# Design review: a minibinder against a bacterial copper chaperone

The surface covered on this bacterial copper chaperone comprised one face of a helix, the loop leading into it, and a neighbouring strand that ends in a short helical turn. A 75-residue helical minibinder lay across it. All structures and binding outcomes here were computed, and none was measured.

Target sequence: MTFKPVHINRPFGRWIGLVLAATALASLAAPPAARSGPASGASRQAVVAVNGMSCPFCAYGVKKHLSALPGVKSVQVEMAKGEAIVEFAPETEVTDEQIQRAVRAAGFTPGKIEWK

Starting binder: SPEDRAYVREVLAFIDYVRENEPMSEGLQRVRRRIRRRLREILGSPNAREEAMRLLQEFMNALDRDERERAAAAQ

Modelled complex:
Amino acid sequence: MTFKPVHINRPFGRWIGLVLAATALASLAAPPAARSGPASGASRQAVVAVNGMSCPFCAYGVKKHLSALPGVKSVQVEMAKGEAIVEFAPETEVTDEQIQRAVRAAGFTPGKIEWK
Amino acid sequence: SPEDRAYVREVLAFIDYVRENEPMSEGLQRVRRRIRRRLREILGSPNAREEAMRLLQEFMNALDRDERERAAAAQ
Repeated sequence: MTFKPVHINRPFGRWIGLVLAATALASLAAPPAARSGPASGASRQAVVAVNGMSCPFCAYGVKKHLSALPGVKSVQVEMAKGEAIVEFAPETEVTDEQIQRAVRAAGFTPGKIEWK
Repeated sequence: SPEDRAYVREVLAFIDYVRENEPMSEGLQRVRRRIRRRLREILGSPNAREEAMRLLQEFMNALDRDERERAAAAQ
């Protein structure tokens, strides 16, 4: 028994990856970066409340302004609910404030934003 | 009511506006023609506003679908 598996302190607590191969096994954290699979299918969807969107041109204007945001794949307007559903490409970096600004630019008051 | 008829006419004007300002597939044009005919039929009916809003929502959904299909084809 001459082996000393634990002499080098791994003070790097953020290196839970003490071992080495164990990581490979344990996590299959074999590329945690691929864990999300965001490259191909992880679209993000924002449901944006928009007050006063009952007229046809109003709904269309909101759709156009939201579609101009970076990374937008589609905008679906749900007029009865007063909501716009915005689907973004993976890894899109649009903030709530950018969305709110687009709604205001269309002439309406943004309400709650719910990310899905 | 006069307000309900005005709303129906506004929806009619809108779908004509979209035809003039958006690319439209054959499928979307067929939907537009059907919805336009229905809007004219309900003018003056007692449920005109509610039905017109439903038809407008149907048109907006079809427009969004058409845009998604074009975007997918461009990839």

The binder's first helix lay against the target's Pro56, Phe57 and Tyr60, while its third ran past Lys63 and the stretch from Ser74 to Met79. Each variant carried mutations in the binder and was compared with the template, the best design up to that point.

## Around the target's Tyr60

Mutating leucine 63 to tryptophan improved predicted binding. Both side chains rested against the target's Tyr60 and Lys63, but the broad indole probably covered the ring and the lysine's hydrocarbon stem more fully. The binder's Asp64 also gained a hydrogen bond to the backbone of the target's Val75. This variant became the template.

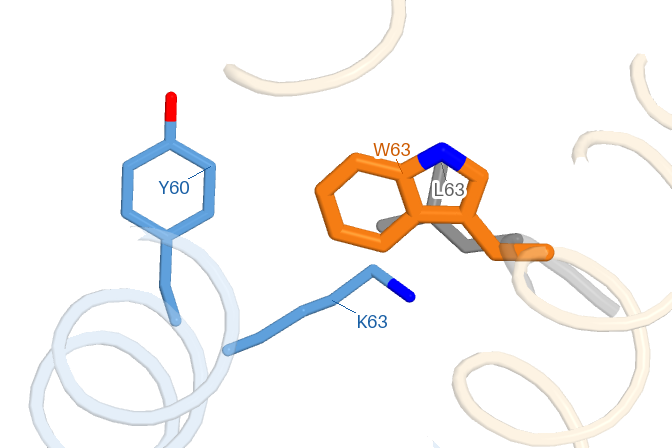
Leucine 63 to tryptophan beside the target's Tyr60 and Lys63, with the old side chain gray, the new one orange and target residues blue. In every panel, a dashed line is a polar contact in that particular model; only those that persist from model to model count as bonds in the text.

With tyrosine 17 changed to phenylalanine, predicted binding was essentially unchanged, and the template stayed. Either ring lay against the target's Phe57 and Tyr60, so the hydroxyl seemed to contribute little.

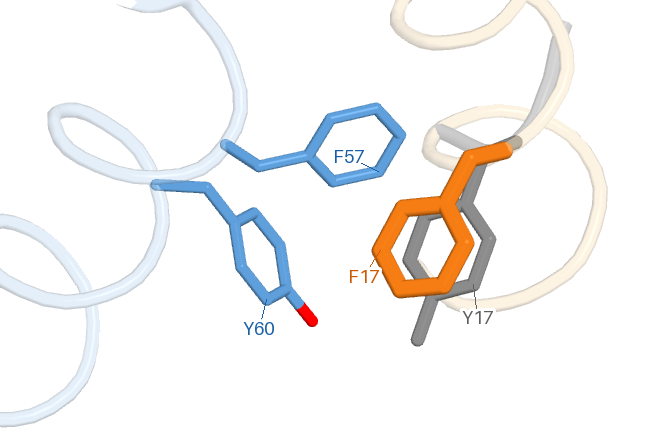
Tyrosine 17 to phenylalanine, with the target's Phe57 and Tyr60.

Computed binding fell sharply for tyrosine 17 to leucine, glutamine 57 to arginine and asparagine 61 to tyrosine together. The complex could no longer be modelled reliably. The variant gave up an aromatic ring and the glutamine that hydrogen-bonded to the backbone of the target's Val77 and Met79, and it added bulk at a marginal contact. Any of these could have been responsible.

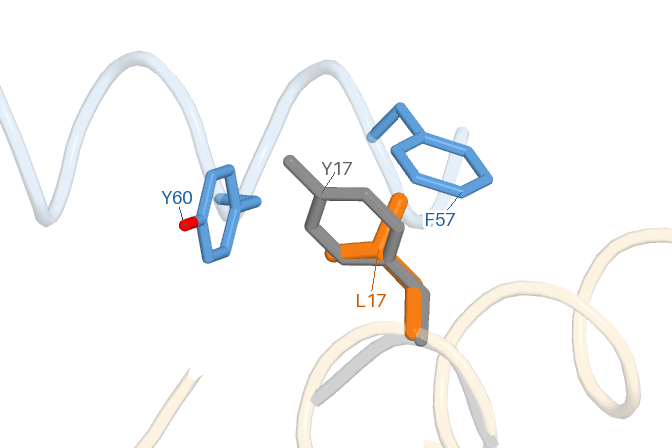
Tyrosine 17 to leucine near the target's Phe57 and Tyr60, with the variant superimposed on the earlier pose.

Pairing methionine 60 to phenylalanine with tryptophan 63 to leucine left predicted binding about level, so neither was kept. The binder's Phe60 still met the target's Ala59 but traded Val77 for Tyr60 and Met79. The leucine no longer reached the target's Lys63, and the bond to Val75 disappeared. The new ring may have compensated for the missing tryptophan.

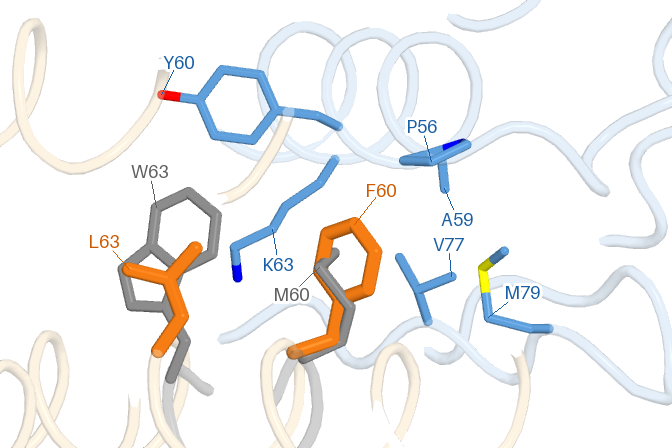
Methionine 60 to phenylalanine and tryptophan 63 to leucine, with the target's Pro56, Ala59, Tyr60, Lys63, Val77 and Met79.

## The rim of the helix face and the adjoining strand

The glutamate 10 to methionine variant was predicted to bind more weakly. Methionine added the target's Phe57 to the existing contact with Pro56, yet the binder's Asp64 lost its bond to the target's Val75. Extra hydrophobic contact here was evidently not enough, perhaps because it shifted the binder.

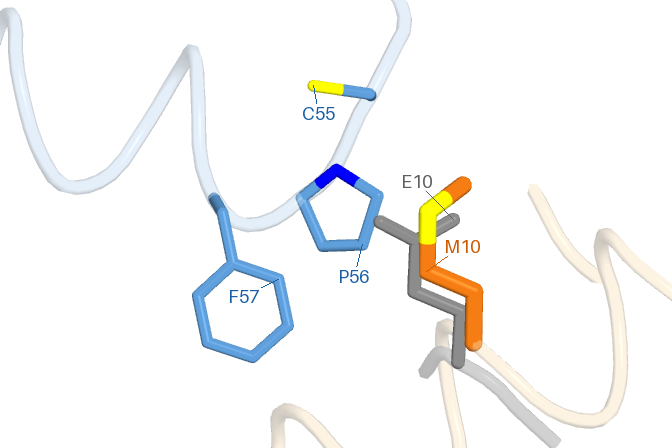
Glutamate 10 to methionine, with the target's Cys55, Pro56 and Phe57.

Glutamine 57 to methionine, combined with glutamate 67 to leucine, was expected to reduce affinity greatly. No dependable binding arrangement emerged. The new side chains could form neither the glutamine's backbone hydrogen bonds nor the glutamate's salt bridge with the target's Lys63, although the two losses could not be weighed separately.

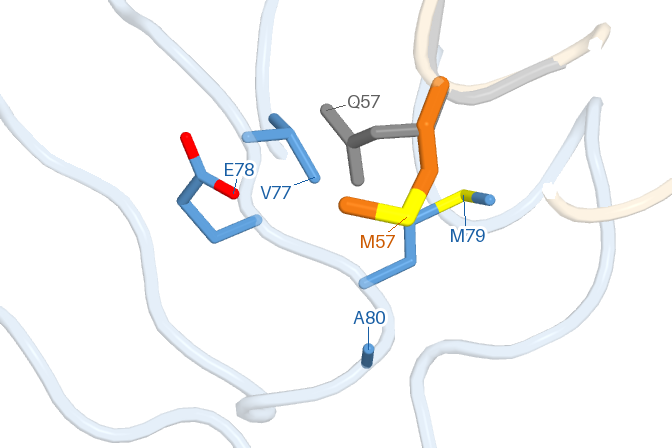
Glutamine 57 to methionine beside the target's Val77, Glu78, Met79 and Ala80, with the variant overlaid on the earlier pose.

A variant carrying tyrosine 7 to tryptophan, glutamate 22 to leucine and methionine 53 to leucine underperformed badly in silico. Its placement on the target was uncertain. In the template, the binder's Glu22 had hydrogen-bonded to the target's Tyr60 and paired with Lys64, which leucine cannot do. The binder's Tyr7 had bonded to the backbone of the target's Ser54, while its Met53 only grazed the surface. Losing the glutamate was a plausible cause, but it was not isolated.

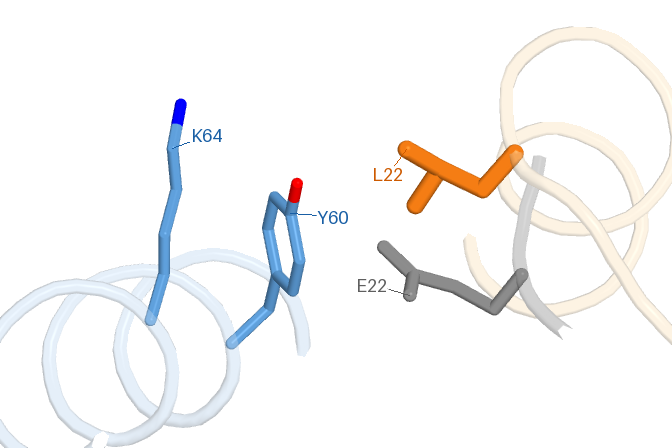
Glutamate 22 to leucine, with the target's Tyr60 and Lys64.

Glutamate 22 to lysine together with leucine 56 to asparagine lowered predicted binding steeply. The lysine kept a hydrogen bond to the target's Tyr60 but replaced the salt bridge to Lys64 with a likely repulsion. The asparagine still touched the target's Pro56 and Met79. Farther away, the binder's Asp64 and Arg68 lost their contacts with the target's strand.

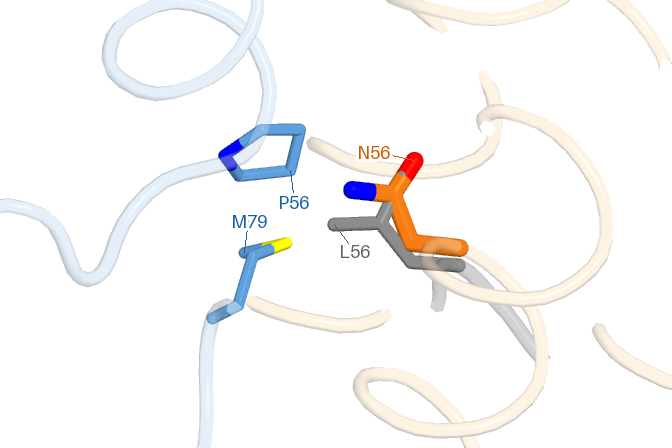
Leucine 56 to asparagine, with the target's Pro56 and Met79.

When leucine 56 to asparagine came with aspartate 64 to threonine, computed binding went up, and both mutations entered the template. The threonine kept the contacts with the target's Val75 and Gln76 and hydrogen-bonded to Lys63, a role suited to its short, hydroxyl-bearing side chain. The asparagine now touched only the target's Pro56. The binder's Arg68 gained a hydrogen bond to the target's Ser74, while its Tyr7 lost the one to Ser54. Neither mutation could be credited alone, but tolerance of the asparagine pointed to the charge reversal as the previous variant's main problem.

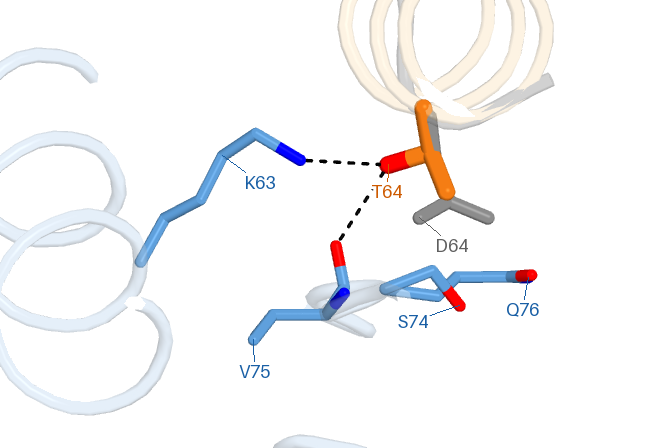
Aspartate 64 to threonine, with the target's Lys63, Ser74, Val75 and Gln76.

Predicted binding was much reduced by glutamine 57 to histidine plus arginine 68 to asparagine. The histidine merely brushed the target's Met79 and made neither backbone hydrogen bond, and the shorter asparagine lost the bond to Ser74. Both ends of the binder's hold on this stretch thus appeared to loosen.

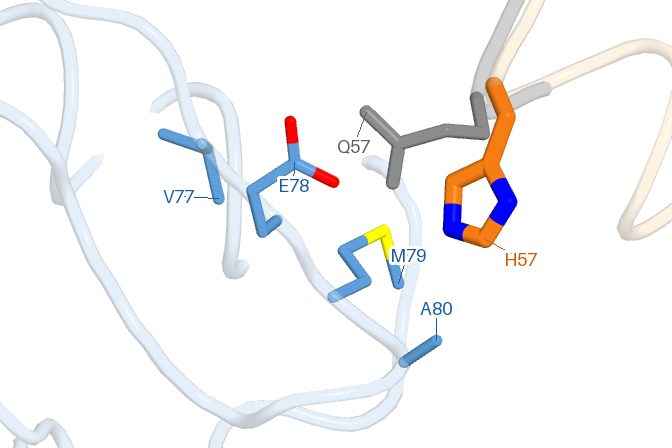
Glutamine 57 to histidine, with the target's Val77, Glu78, Met79 and Ala80.

## The binder's first helix

Proline 2 to serine, alanine 13 to methionine and isoleucine 15 to valine jointly gave a variant predicted to bind more tightly. All three were carried forward. Binder positions 2 and 15 had no lasting contact with the target, and position 13 only skimmed its Phe57 before and after, so the contacts did not explain the gain.

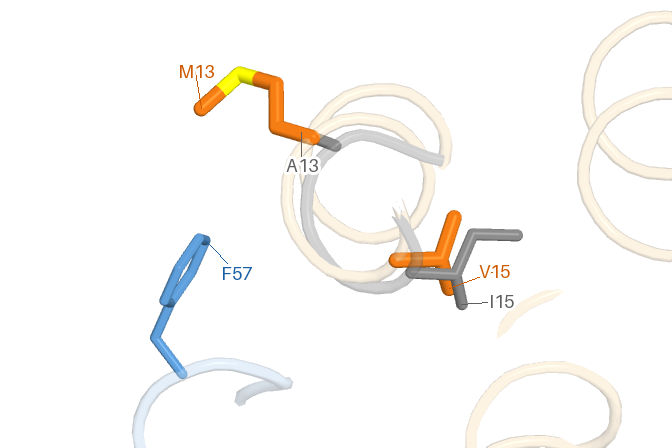
Alanine 13 to methionine and isoleucine 15 to valine, with the target's Phe57.

Computed binding went down with glutamate 10 to glutamine, phenylalanine 14 to leucine and valine 18 to alanine. The leucine still met the target's Pro56, Phe57 and Tyr60, but the glutamine lost Phe57 and the alanine scarcely reached Tyr60. Smaller side chains probably covered this hydrophobic patch less well, despite new contacts elsewhere.

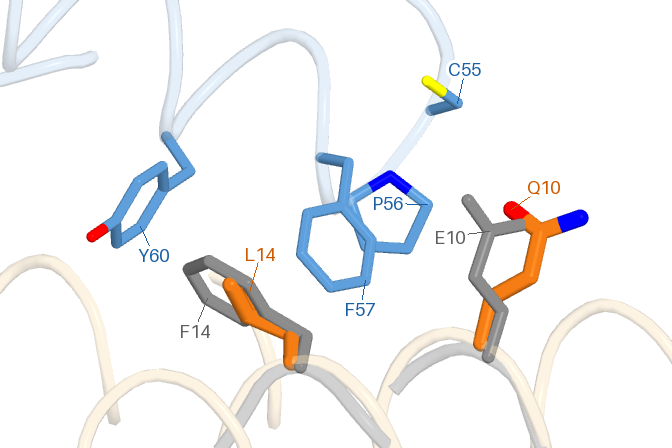
Phenylalanine 14 to leucine and glutamate 10 to glutamine near the target's Cys55, Pro56, Phe57 and Tyr60, with the old binder superimposed on the new pose.

Tyrosine 7 to phenylalanine made no appreciable difference to predicted binding and was not adopted. By then the tyrosine simply leaned on the target's Pro56, which phenylalanine also did.

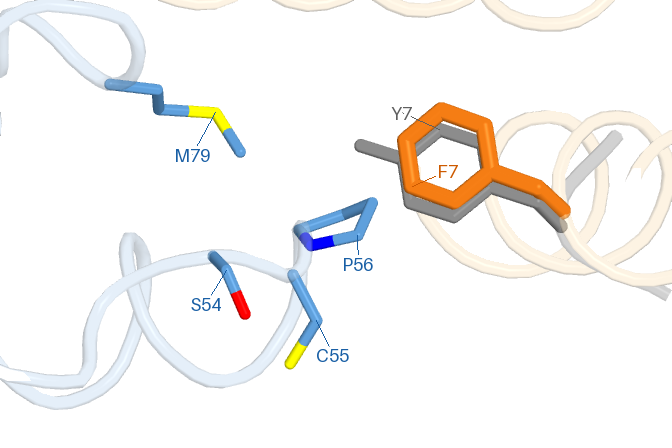
Tyrosine 7 to phenylalanine, with the target's Ser54, Cys55, Pro56 and Met79.

The single mutation valine 18 to lysine was expected to reduce affinity severely. Valine had nestled against the target's Tyr60, whereas lysine made no steady contact, and the binder's Glu22 lost its packing against the target's Lys64. A long, charged side chain apparently suited this nonpolar spot poorly.

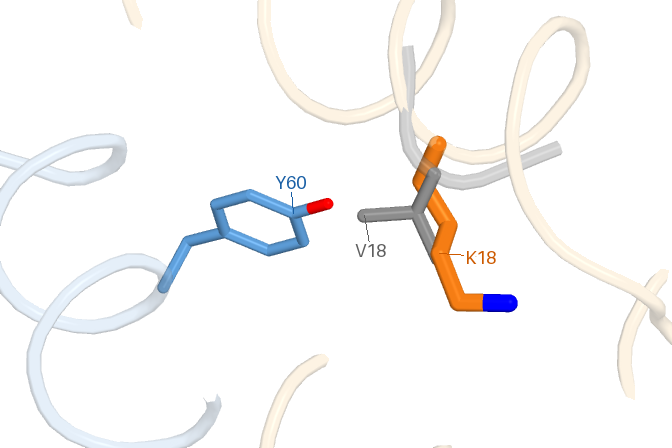
Valine 18 to lysine, with the target's Tyr60.

## The binder's third helix and the target's Lys63

Asparagine 56 to leucine with methionine 60 to valine underperformed the template in silico. The leucine regained the target's Met79, but the valine was too short to keep the methionine's contacts with Ala59 and Val77. The binder's Val18 also slipped off the target's Tyr60. Lost reach at binder position 60 was a reasonable explanation, though reversing the earlier mutation may have contributed.

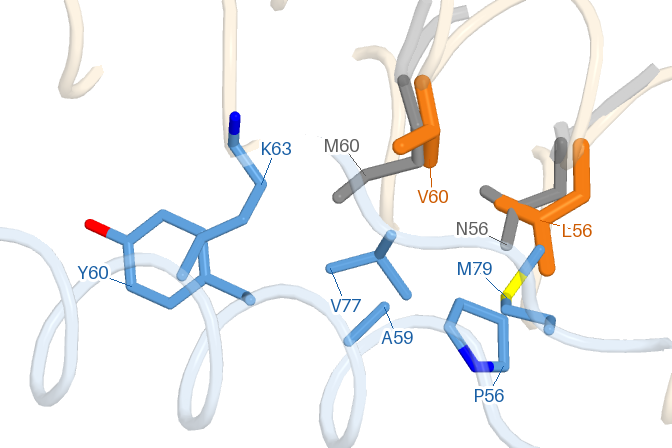
Methionine 60 to valine and asparagine 56 to leucine, with the target's Pro56, Ala59, Tyr60, Lys63, Val77 and Met79.

Glutamate 10 to methionine and threonine 64 to asparagine together reduced predicted binding. The methionine gained no new partner, and the asparagine lost the threonine's hydrogen bonds to the target's Lys63 and Val75. Since the methionine had been unfavourable alone, both may have played a part.

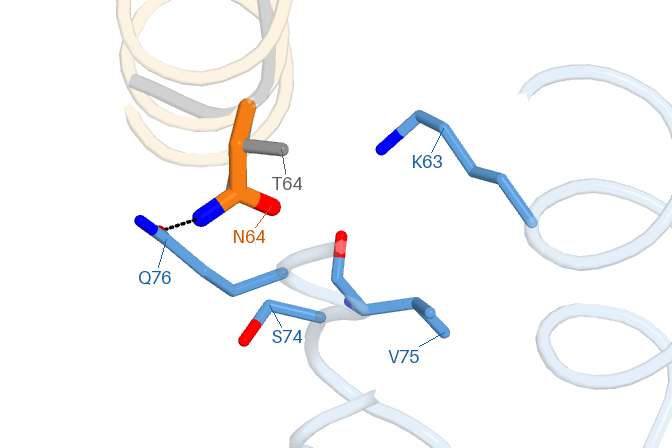
Threonine 64 to asparagine, with the target's Lys63, Ser74, Val75 and Gln76.

After glutamate 67 to lysine, the binder was predicted to bind far more weakly. The salt bridge with the target's Lys63 vanished, and the new lysine hardly touched that residue or Ser67. As the only mutation, it gave direct support for matching the target's positive charge with an acid.

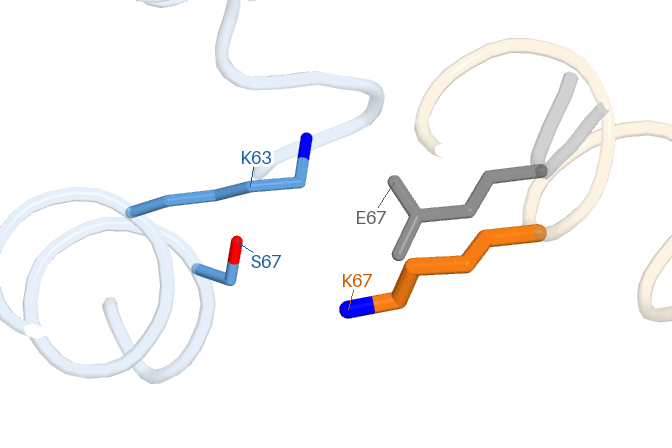
Glutamate 67 to lysine, with the target's Lys63 and Ser67.

The combination of glutamate 10 to methionine, valine 31 to glutamate and tryptophan 63 to leucine lowered computed binding. Binder positions 10 and 63 kept their partners, and position 31 lay away from the interface. The result fitted the earlier preferences for glutamate and tryptophan, though an effect of the new charge on the binder's fold could not be excluded.

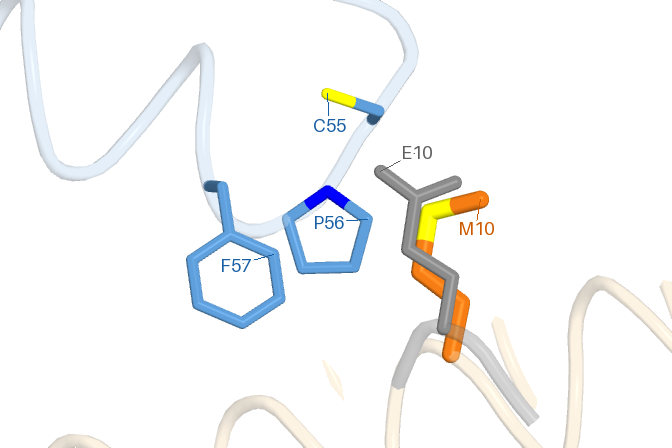
Glutamate 10 to methionine, with the target's Cys55, Pro56 and Phe57.

## The resulting interface

The best design carried proline 2 to serine, alanine 13 to methionine, isoleucine 15 to valine, leucine 56 to asparagine, leucine 63 to tryptophan and aspartate 64 to threonine. It was predicted to bind far more tightly than the starting binder, with a confidently modelled interface.

Final binder: SSEDRAYVREVLMFVDYVRENEPMSEGLQRVRRRIRRRLREILGSPNAREEAMRLNQEFMNAWTRDERERAAAAQ

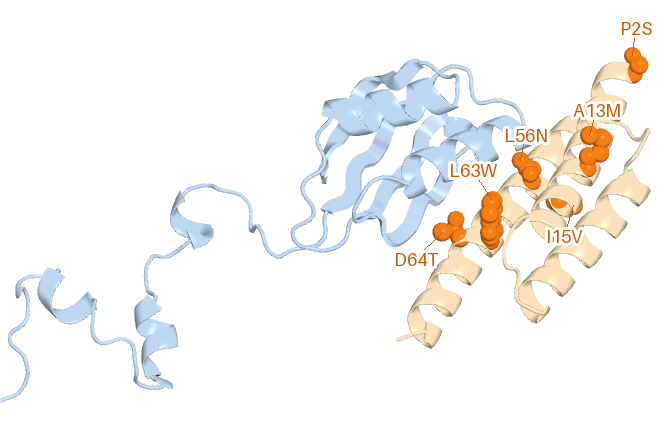
The whole final complex, with the target pale blue, the binder pale orange and side chains that differ from the start as orange spheres.

The predictions favoured generous nonpolar cover over the target's Pro56, Phe57, Ala59 and Tyr60. The binder supplied it with Phe14, Val18, a large side chain at 60, Trp63, and either tyrosine or phenylalanine at 7 and 17. Around that core, they favoured the binder's Glu22 and Glu67 opposite the target's Lys64 and Lys63. Along the target's Ser74 to Met79, they favoured hydrogen bonds from the binder's Gln57, Thr64 and Arg68, although these positions were only changed in combination with others.

The modelled results argued against lysine at binder positions 18, 22 and 67, methionine at 10, and shrinking the core side chains. Every variant that replaced the binder's Gln57 was also predicted to bind far more weakly, which made that glutamine worth preserving.